Student: The target is a DUF6922 domain-containing protein from the Parcubacteria group: MATVPSAVRASLWSYDIASLDLARDKNRIIFNVLNYGADEAVRWLFKTYSRTDIANVIRRTPRSEWSKKSLNFWSLVLKAKPERESRLSAPA

The starting minibinder is: MEGLSRAELKKLAREKLEKMAEFAKDEEISEEREEEEERVLDLLLEMMRVYPDAFEEILEEIEEEQ

Co-folded model of the target and the binder:
């Protein structure tokens, strides 16, 4: 909480911010910032987590959960694609 | 950033996306590389903000080329 900028909190509006943990909740934070976050949140994300961790969220989060615009951008930036269409499908 | 033609924007976007791909391959990043990556990322975000419609179309074109 104390190290989470207000711009990042805005992308996490559905979560209990008081109990948020940067290590435990890493993948959830990364996904929501990539999918919903403004520029300030994105800059914080890249300073906070490794590119490997960020790219892994792209690979492991099903395509169906992403906005098309966000996924198109980030998949090109990080050269990563979702491994599956939905949580029920097998990895491609 | 303002005043770019669509062709200039696409060339710049392609160049910077390629740069980001190079950064993604390198798991050991010096402070100099982190600063460079931040500047490249900031530029891509600025292109999306300044040219929201054209940039989206350009990204779709680049994705289709791959």
């Amino acid at each position: 909480m104390a190290t989470v900028p207000s711009a990042v909190r805005a992308s996490l509006w559905s979560y209990d911010i008081a109990s948020l943990d940067l290590a435990r909740d890493k993948n959830r934070i990364i996904f929501n910032v990539l999918n919903y976050g403004a520029d300030e949140a994105v800059r914080w994300l890249f300073k906070t987590y490794s590119r490997t961790d960020i790219a892994n969220v792209i690979r492991r989060t099903p395509r169906s959960e992403w906005s098309k615009k966000s996924l198109n951008f980030w998949s090109l930036v990080l050269k990563a694609k979702p491994e599956r269409e939905s949580r029920l499908s097998a990895p491609a | 950033m303002e005043g770019l033609s669509r062709a200039e924007l696409k060339k710049l976007a392609r160049e910077k996306l390629e740069k980001m791909a190079e950064f993604a391959k390198d798991e050991e990043i010096s402070e100099e590389r982190e600063e460079e990556e931040e500047r490249v990322l900031d530029l891509l975000l600025e292109m999306m903000r300044v040219y929201p419609d054209a940039f989206e179309e350009i990204l779709e074109e680049i994705e289709e080329e791959q």

Every structure and binding outcome here is computed, not measured.

Hypothetically, would the mutation L41V make this binder worse at binding the target or better?

Tutor: Neither, by prediction, so the starting design remains the running best. In the binder's helix 2, L41 rests against target F46 and W74. The shorter valine has no steady contact, but binder L45 picks up target V42 and W74, which may compensate.

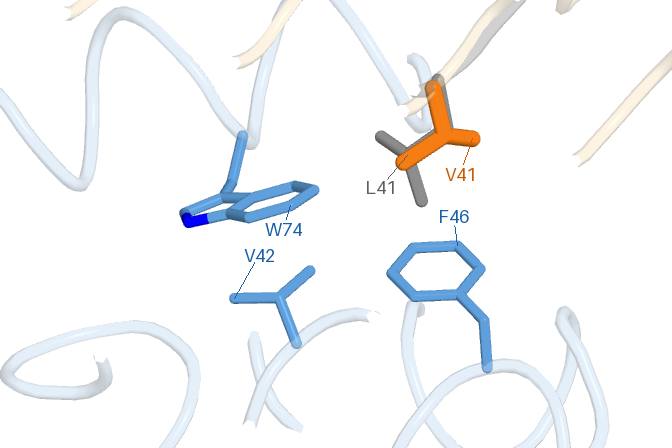
L41V beside target V42, F46 and W74, with the old side chain gray, the new one orange and target residues blue. Throughout, dashed lines are the polar contacts of just the one model drawn; the description keeps to bonds found in a majority of the models.

Student: Is F23K a gain, a loss or neutral?

Tutor: A large predicted loss. F23, in helix 1, only grazes target R51, and lysine makes no lasting contact. Binder E37 stops packing against R51 while L45 gains target V42. These small changes don't explain so large a drop.

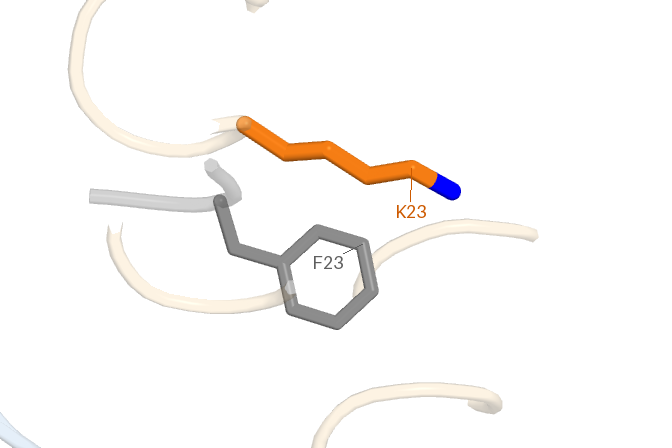
F23K, with the old binder laid onto the new pose and no target residue close enough to draw.

Student: Do A21Y, I29E and L45Y together help or hurt?

Tutor: They hurt predicted binding. In helix 1, Y21 keeps target K79 and adds L78, while loop position 29 has no steady contact either way. In helix 2, Y45 keeps target D39 but loses F73. Tyrosine may fit there less well than leucine, though no mutation is isolated.

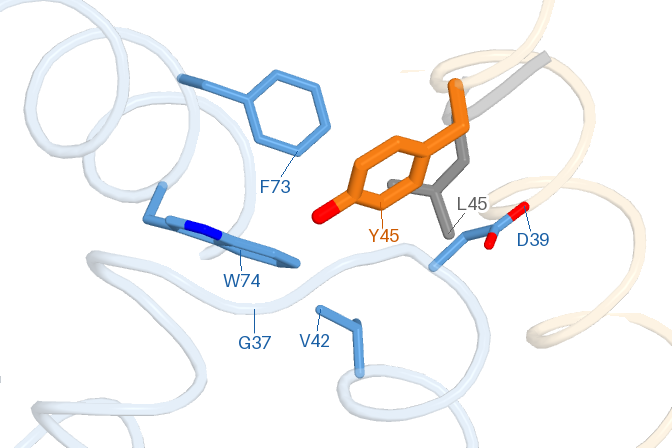
L45Y with target D39, V42, F73 and W74.

Student: How does the mutant with K25E, L41D, L44S and E60R compare with the running best?

Tutor: Its predicted affinity falls far short, and it has no reliable placement on the target. Binder K25 and E60 had little or no contact, but L41 and L44 covered target F46, W74 and F73. Putting charged or polar groups against those aromatic rings is a likely cost.

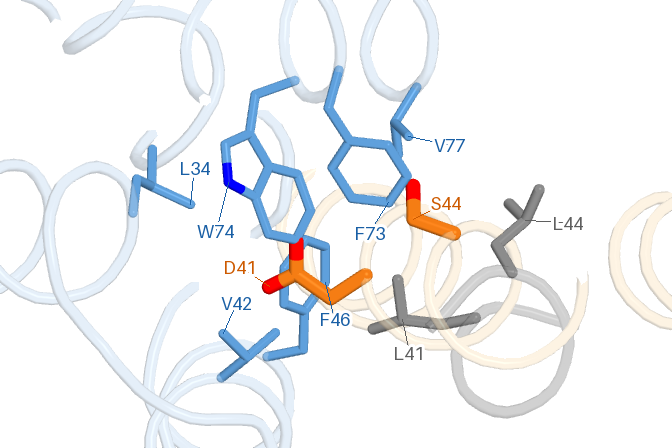
L41D and L44S laid onto the earlier pose, near target F46, F73 and W74.

Student: Tell me if combining A21I, L45K and E60L compromises binding.

Tutor: Yes, severely, in the prediction. Before, A21 touched target K79, L45 met target D39 and F73, and E60 brushed target N72. The new arrangement is too uncertain to read. Lysine might suit the acidic D39, but its charge may be unwelcome at the edge of a hydrophobic patch.

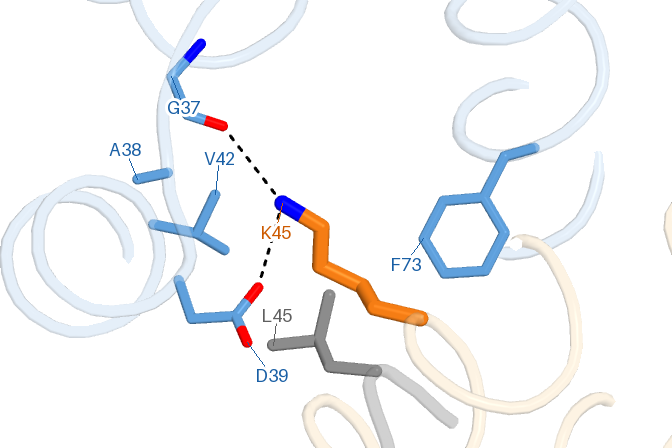
L45K with target D39, V42 and F73.

Student: Should I prioritize a mutant with L41E, L45I and Q66F?

Tutor: No, expected binding falls sharply, and no dependable pose emerges. Both leucines lay against the target's aromatic rings, and Q66, at the binder's tail, hydrogen-bonded to target K79. Phenylalanine's side chain cannot make that bond, and burying glutamate at 41 is probably costly.

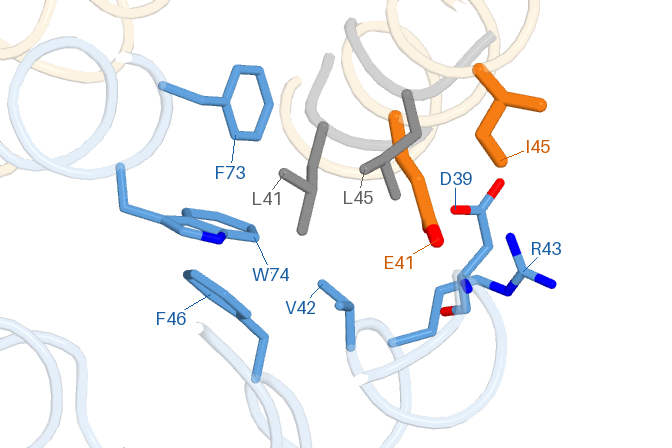
L41E and L45I laid onto the earlier pose, near target D39, F46, F73 and W74.

Student: Would F23Y, E37N, L41R and E60S leave this binder worse at binding the target or better?

Tutor: Far worse, as modelled, with the binder's placement unresolved. F23 and E60 made only glancing contact, but E37, in helix 2, had a salt bridge to target R51 that asparagine cannot form. Position 41 again carries a charge. Since valine is tolerated there, hydrophobicity may matter more than size, although each charged replacement comes with other mutations.

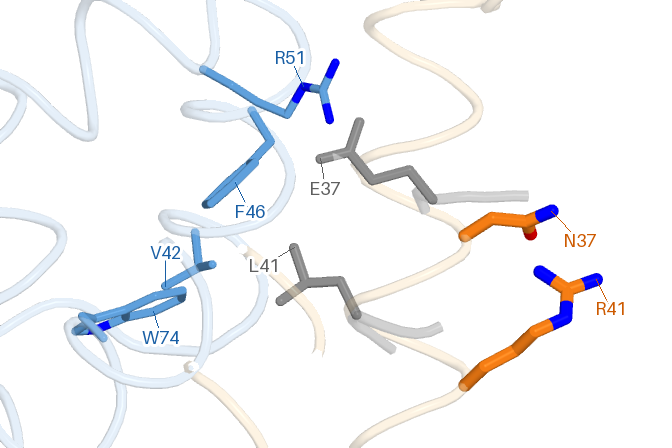
L41R and E37N laid onto the earlier pose, near target V42, F46, R51 and W74.

Student: Label L59V as gain, loss or neutral.

Tutor: A predicted gain, and it becomes the running best. In helix 3, L59 lay against target F73 and L76, whereas valine meets N72 and L76. Binder L45 adds target V42 and W74, and M48 adds target K69, while binder M20 and E56 lose their packing. The smaller side chain may let helix 2 settle more snugly.

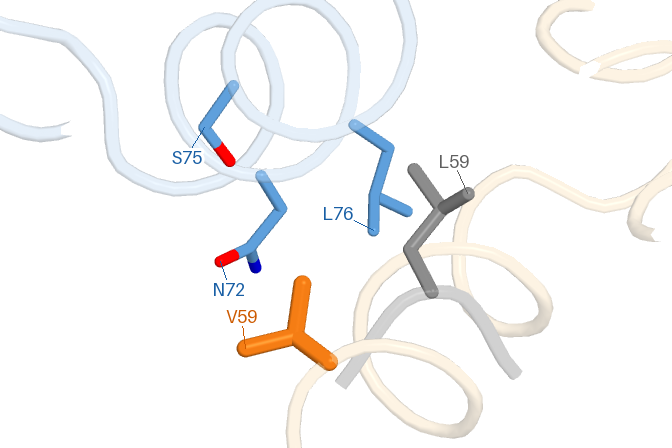
L59V, with the old binder laid onto the new pose, near target N72, S75 and L76.

Student: Does M48Q help or hurt?

Tutor: Neither, by prediction, so M48 stays. This helix 2 methionine leans on target K69 and F73. Glutamine keeps F73 and hydrogen-bonds to the K69 backbone, while binder P52 also reaches K69. It looks like an even trade.

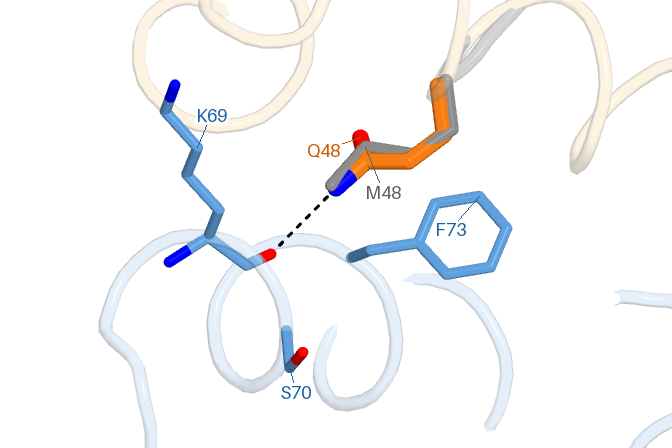
M48Q with target K69, S70 and F73.

Student: How does the mutant with L17M, L45I and E56N compare with the running best?

Tutor: It falls far short in computed affinity. In helix 1, M17 keeps target L76 but loses V77. I45 keeps target D39, V42 and F73 but loses W74. In helix 3, N56 turns a faint contact with target N72 into a hydrogen bond. Isoleucine branches near the backbone and may fit position 45 poorly, but the contacts don't single out a cause.

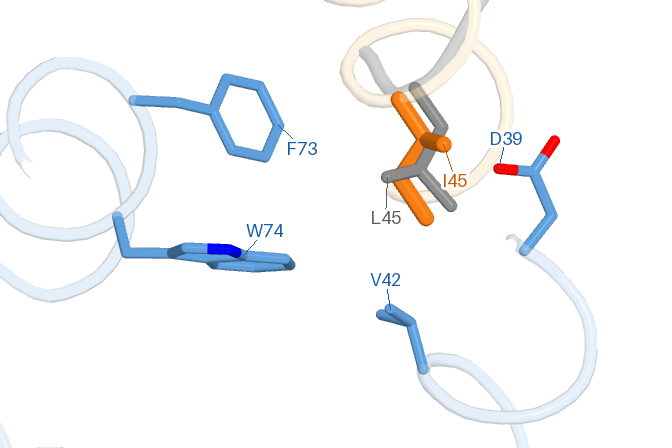
L45I with target D39, V42, F73 and W74.

Student: Do A24I, D42E and L44Y compromise binding?

Tutor: Yes, predicted binding is much weaker, with no trustworthy pose. A24, in helix 1, only skimmed target R51. In helix 2, D42 formed a salt bridge with target R43, and L44 sat against target F73. All the replacements are larger, so crowding is plausible.

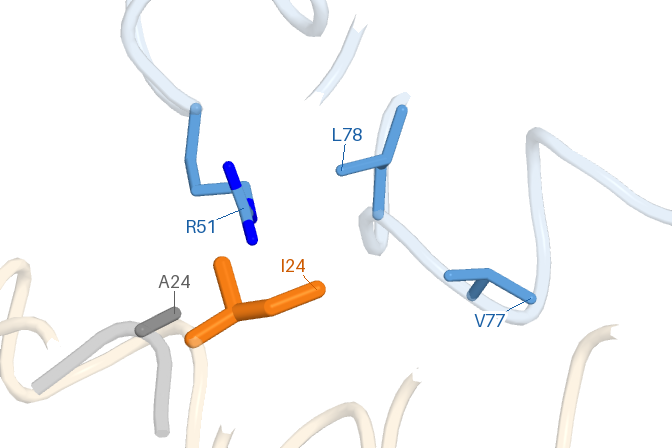
A24I with target R51, V77 and L78.

Student: Should I prioritize D42N with L44M and P52L?

Tutor: No, expected binding drops steeply, and the new contacts are uncertain. D42N removes the charge that paired with target R43, and L44M alters a partner of target F73. P52 hardly reaches target K69, but may help shape the start of helix 3. Any of these could matter.

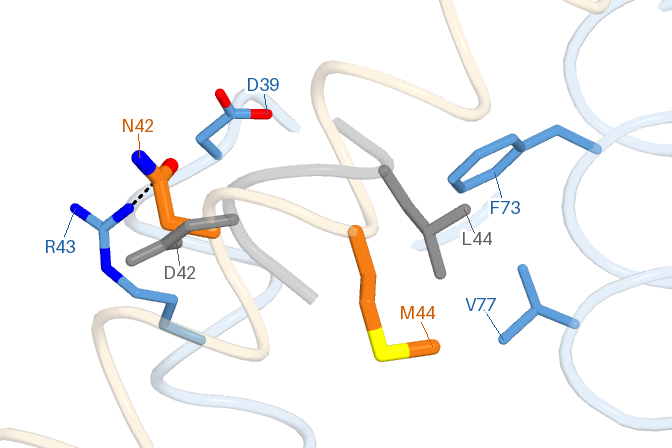
L44M and D42N with target D39, R43, F73 and V77.

Student: Hypothetically, would E37R alone make this binder worse at holding the target or better?

Tutor: Worse, in the prediction. E37 formed a salt bridge with target R51, whereas arginine lies against it, bringing positive charges together. The binder shifts: L17 trades target L76 and V77 for F73, and L45 loses target W74, though binder M20 and F23 gain contacts. In this setting, replacing attraction with repulsion probably outweighs those additions.

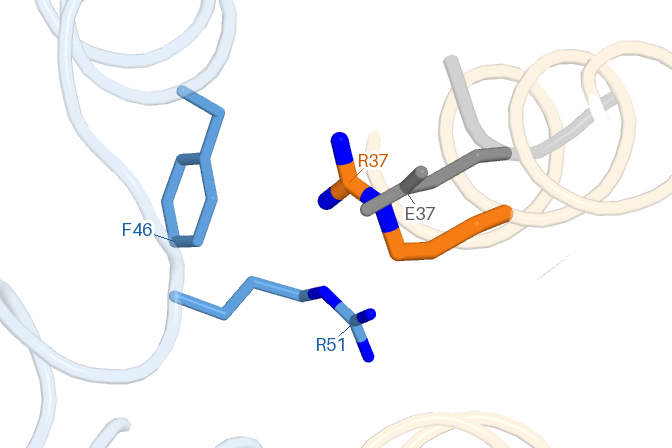
E37R with target F46 and R51.

Student: Is R49K a gain, a loss or neutral?

Tutor: Neutral, as computed, so R49 stays. Both side chains form a salt bridge from helix 2 to target D39, suggesting that either positive group serves.

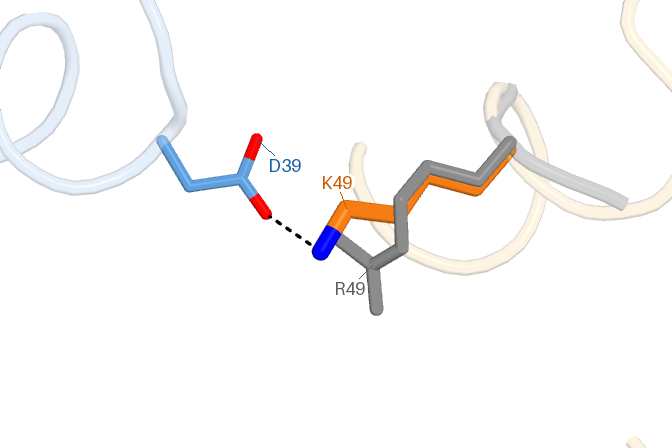
R49K with target D39.

Student: Do A21Q, E38M and E56D help or hurt?

Tutor: They help predicted binding and join L59V in the running best. Q21 keeps alanine's contact with target K79 and adds a hydrogen bond to the target's L76 backbone. In helix 2, M38 exchanges a salt bridge with target K47 for packing against F46 and K47. Where E56 only brushed the surface, D56 forms a salt bridge with target K69 and a hydrogen bond with N72. More hydrophobic cover and better-placed polar groups may both contribute, but their shares are unknown.

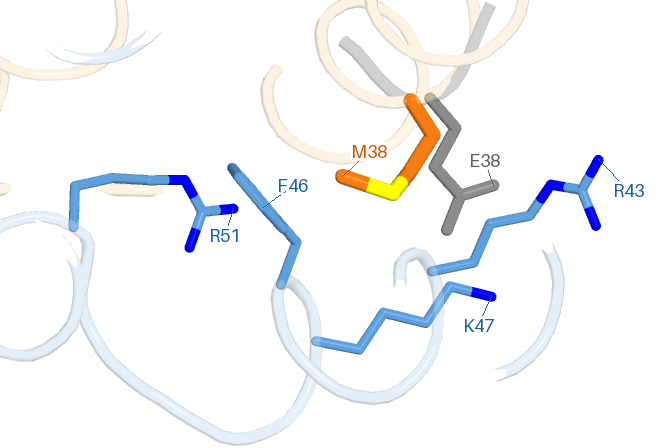
E38M with target R43, F46, K47 and R51.

Student: How does the mutant with A24Q, K25E, E37R and M48R compare with the running best?

Tutor: It is predicted to outperform it, so these mutations are kept. A24 simply touched target R51, while Q24 also hydrogen-bonds to its backbone and reaches L78. Nearby in helix 1, E25 pairs with target K79, where K25 had no steady contact. R48 keeps target F73 and trades K69 for a salt bridge with D39.

R37 gives up the salt bridge to target R51 but still lies against it, now donating a hydrogen bond to the target's F46 backbone. Since E37R alone weakens predicted binding, either its new neighbours accommodate it or the other mutations outweigh its cost.

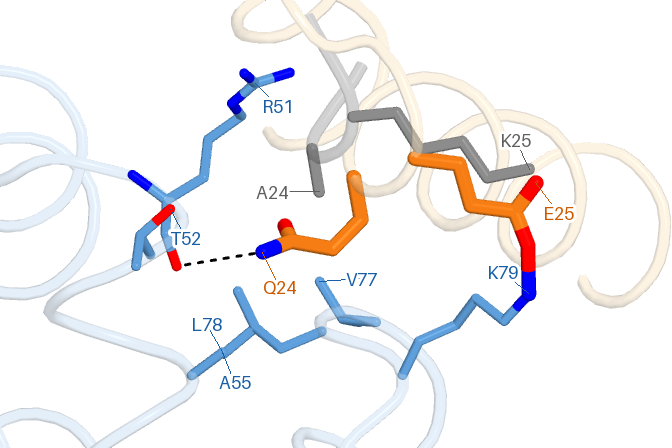
A24Q and K25E with target R51, L78 and K79.

Student: Which design is best overall?

Tutor: The one carrying A21Q, A24Q, K25E, E37R, E38M, M48R, E56D and L59V. It has a confidently modelled interface and is predicted to bind far better than the start. Its sequence is: MEGLSRAELKKLAREKLEKMQEFQEDEEISEEREEERMRVLDLLLEMRRVYPDAFDEIVEEIEEEQ

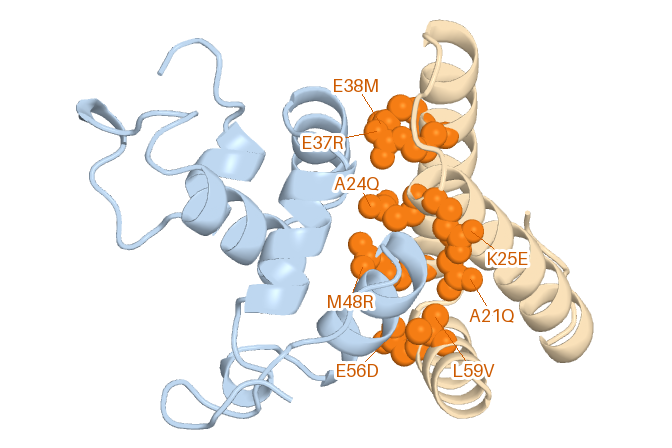
The whole final complex, with the target pale blue, the binder pale orange and side chains that differ from the start as orange spheres.

Student: What does this target want from a binder?

Tutor: The predictions favor a hydrophobic centre. Binder M38 and L41 cover target F46, with L41 also on W74. Binder L17, L44, F55 and V59 surround target F73, and L45 meets target D39 and V42. Valine in place of leucine at 59 is the only predicted gain traced to a single mutation.

Around that centre, they favor complementary charges: binder E25, D42 and D56 opposite target K79, R43 and K69, and binder R48 opposite target D39. Glutamines at binder positions 21 and 24 add hydrogen bonds to the target's backbone.

They argue against F23K and against E37R on its own. Charges at 41 and replacements for L44 or L45 also look unfavorable, though that evidence comes only from combined mutations.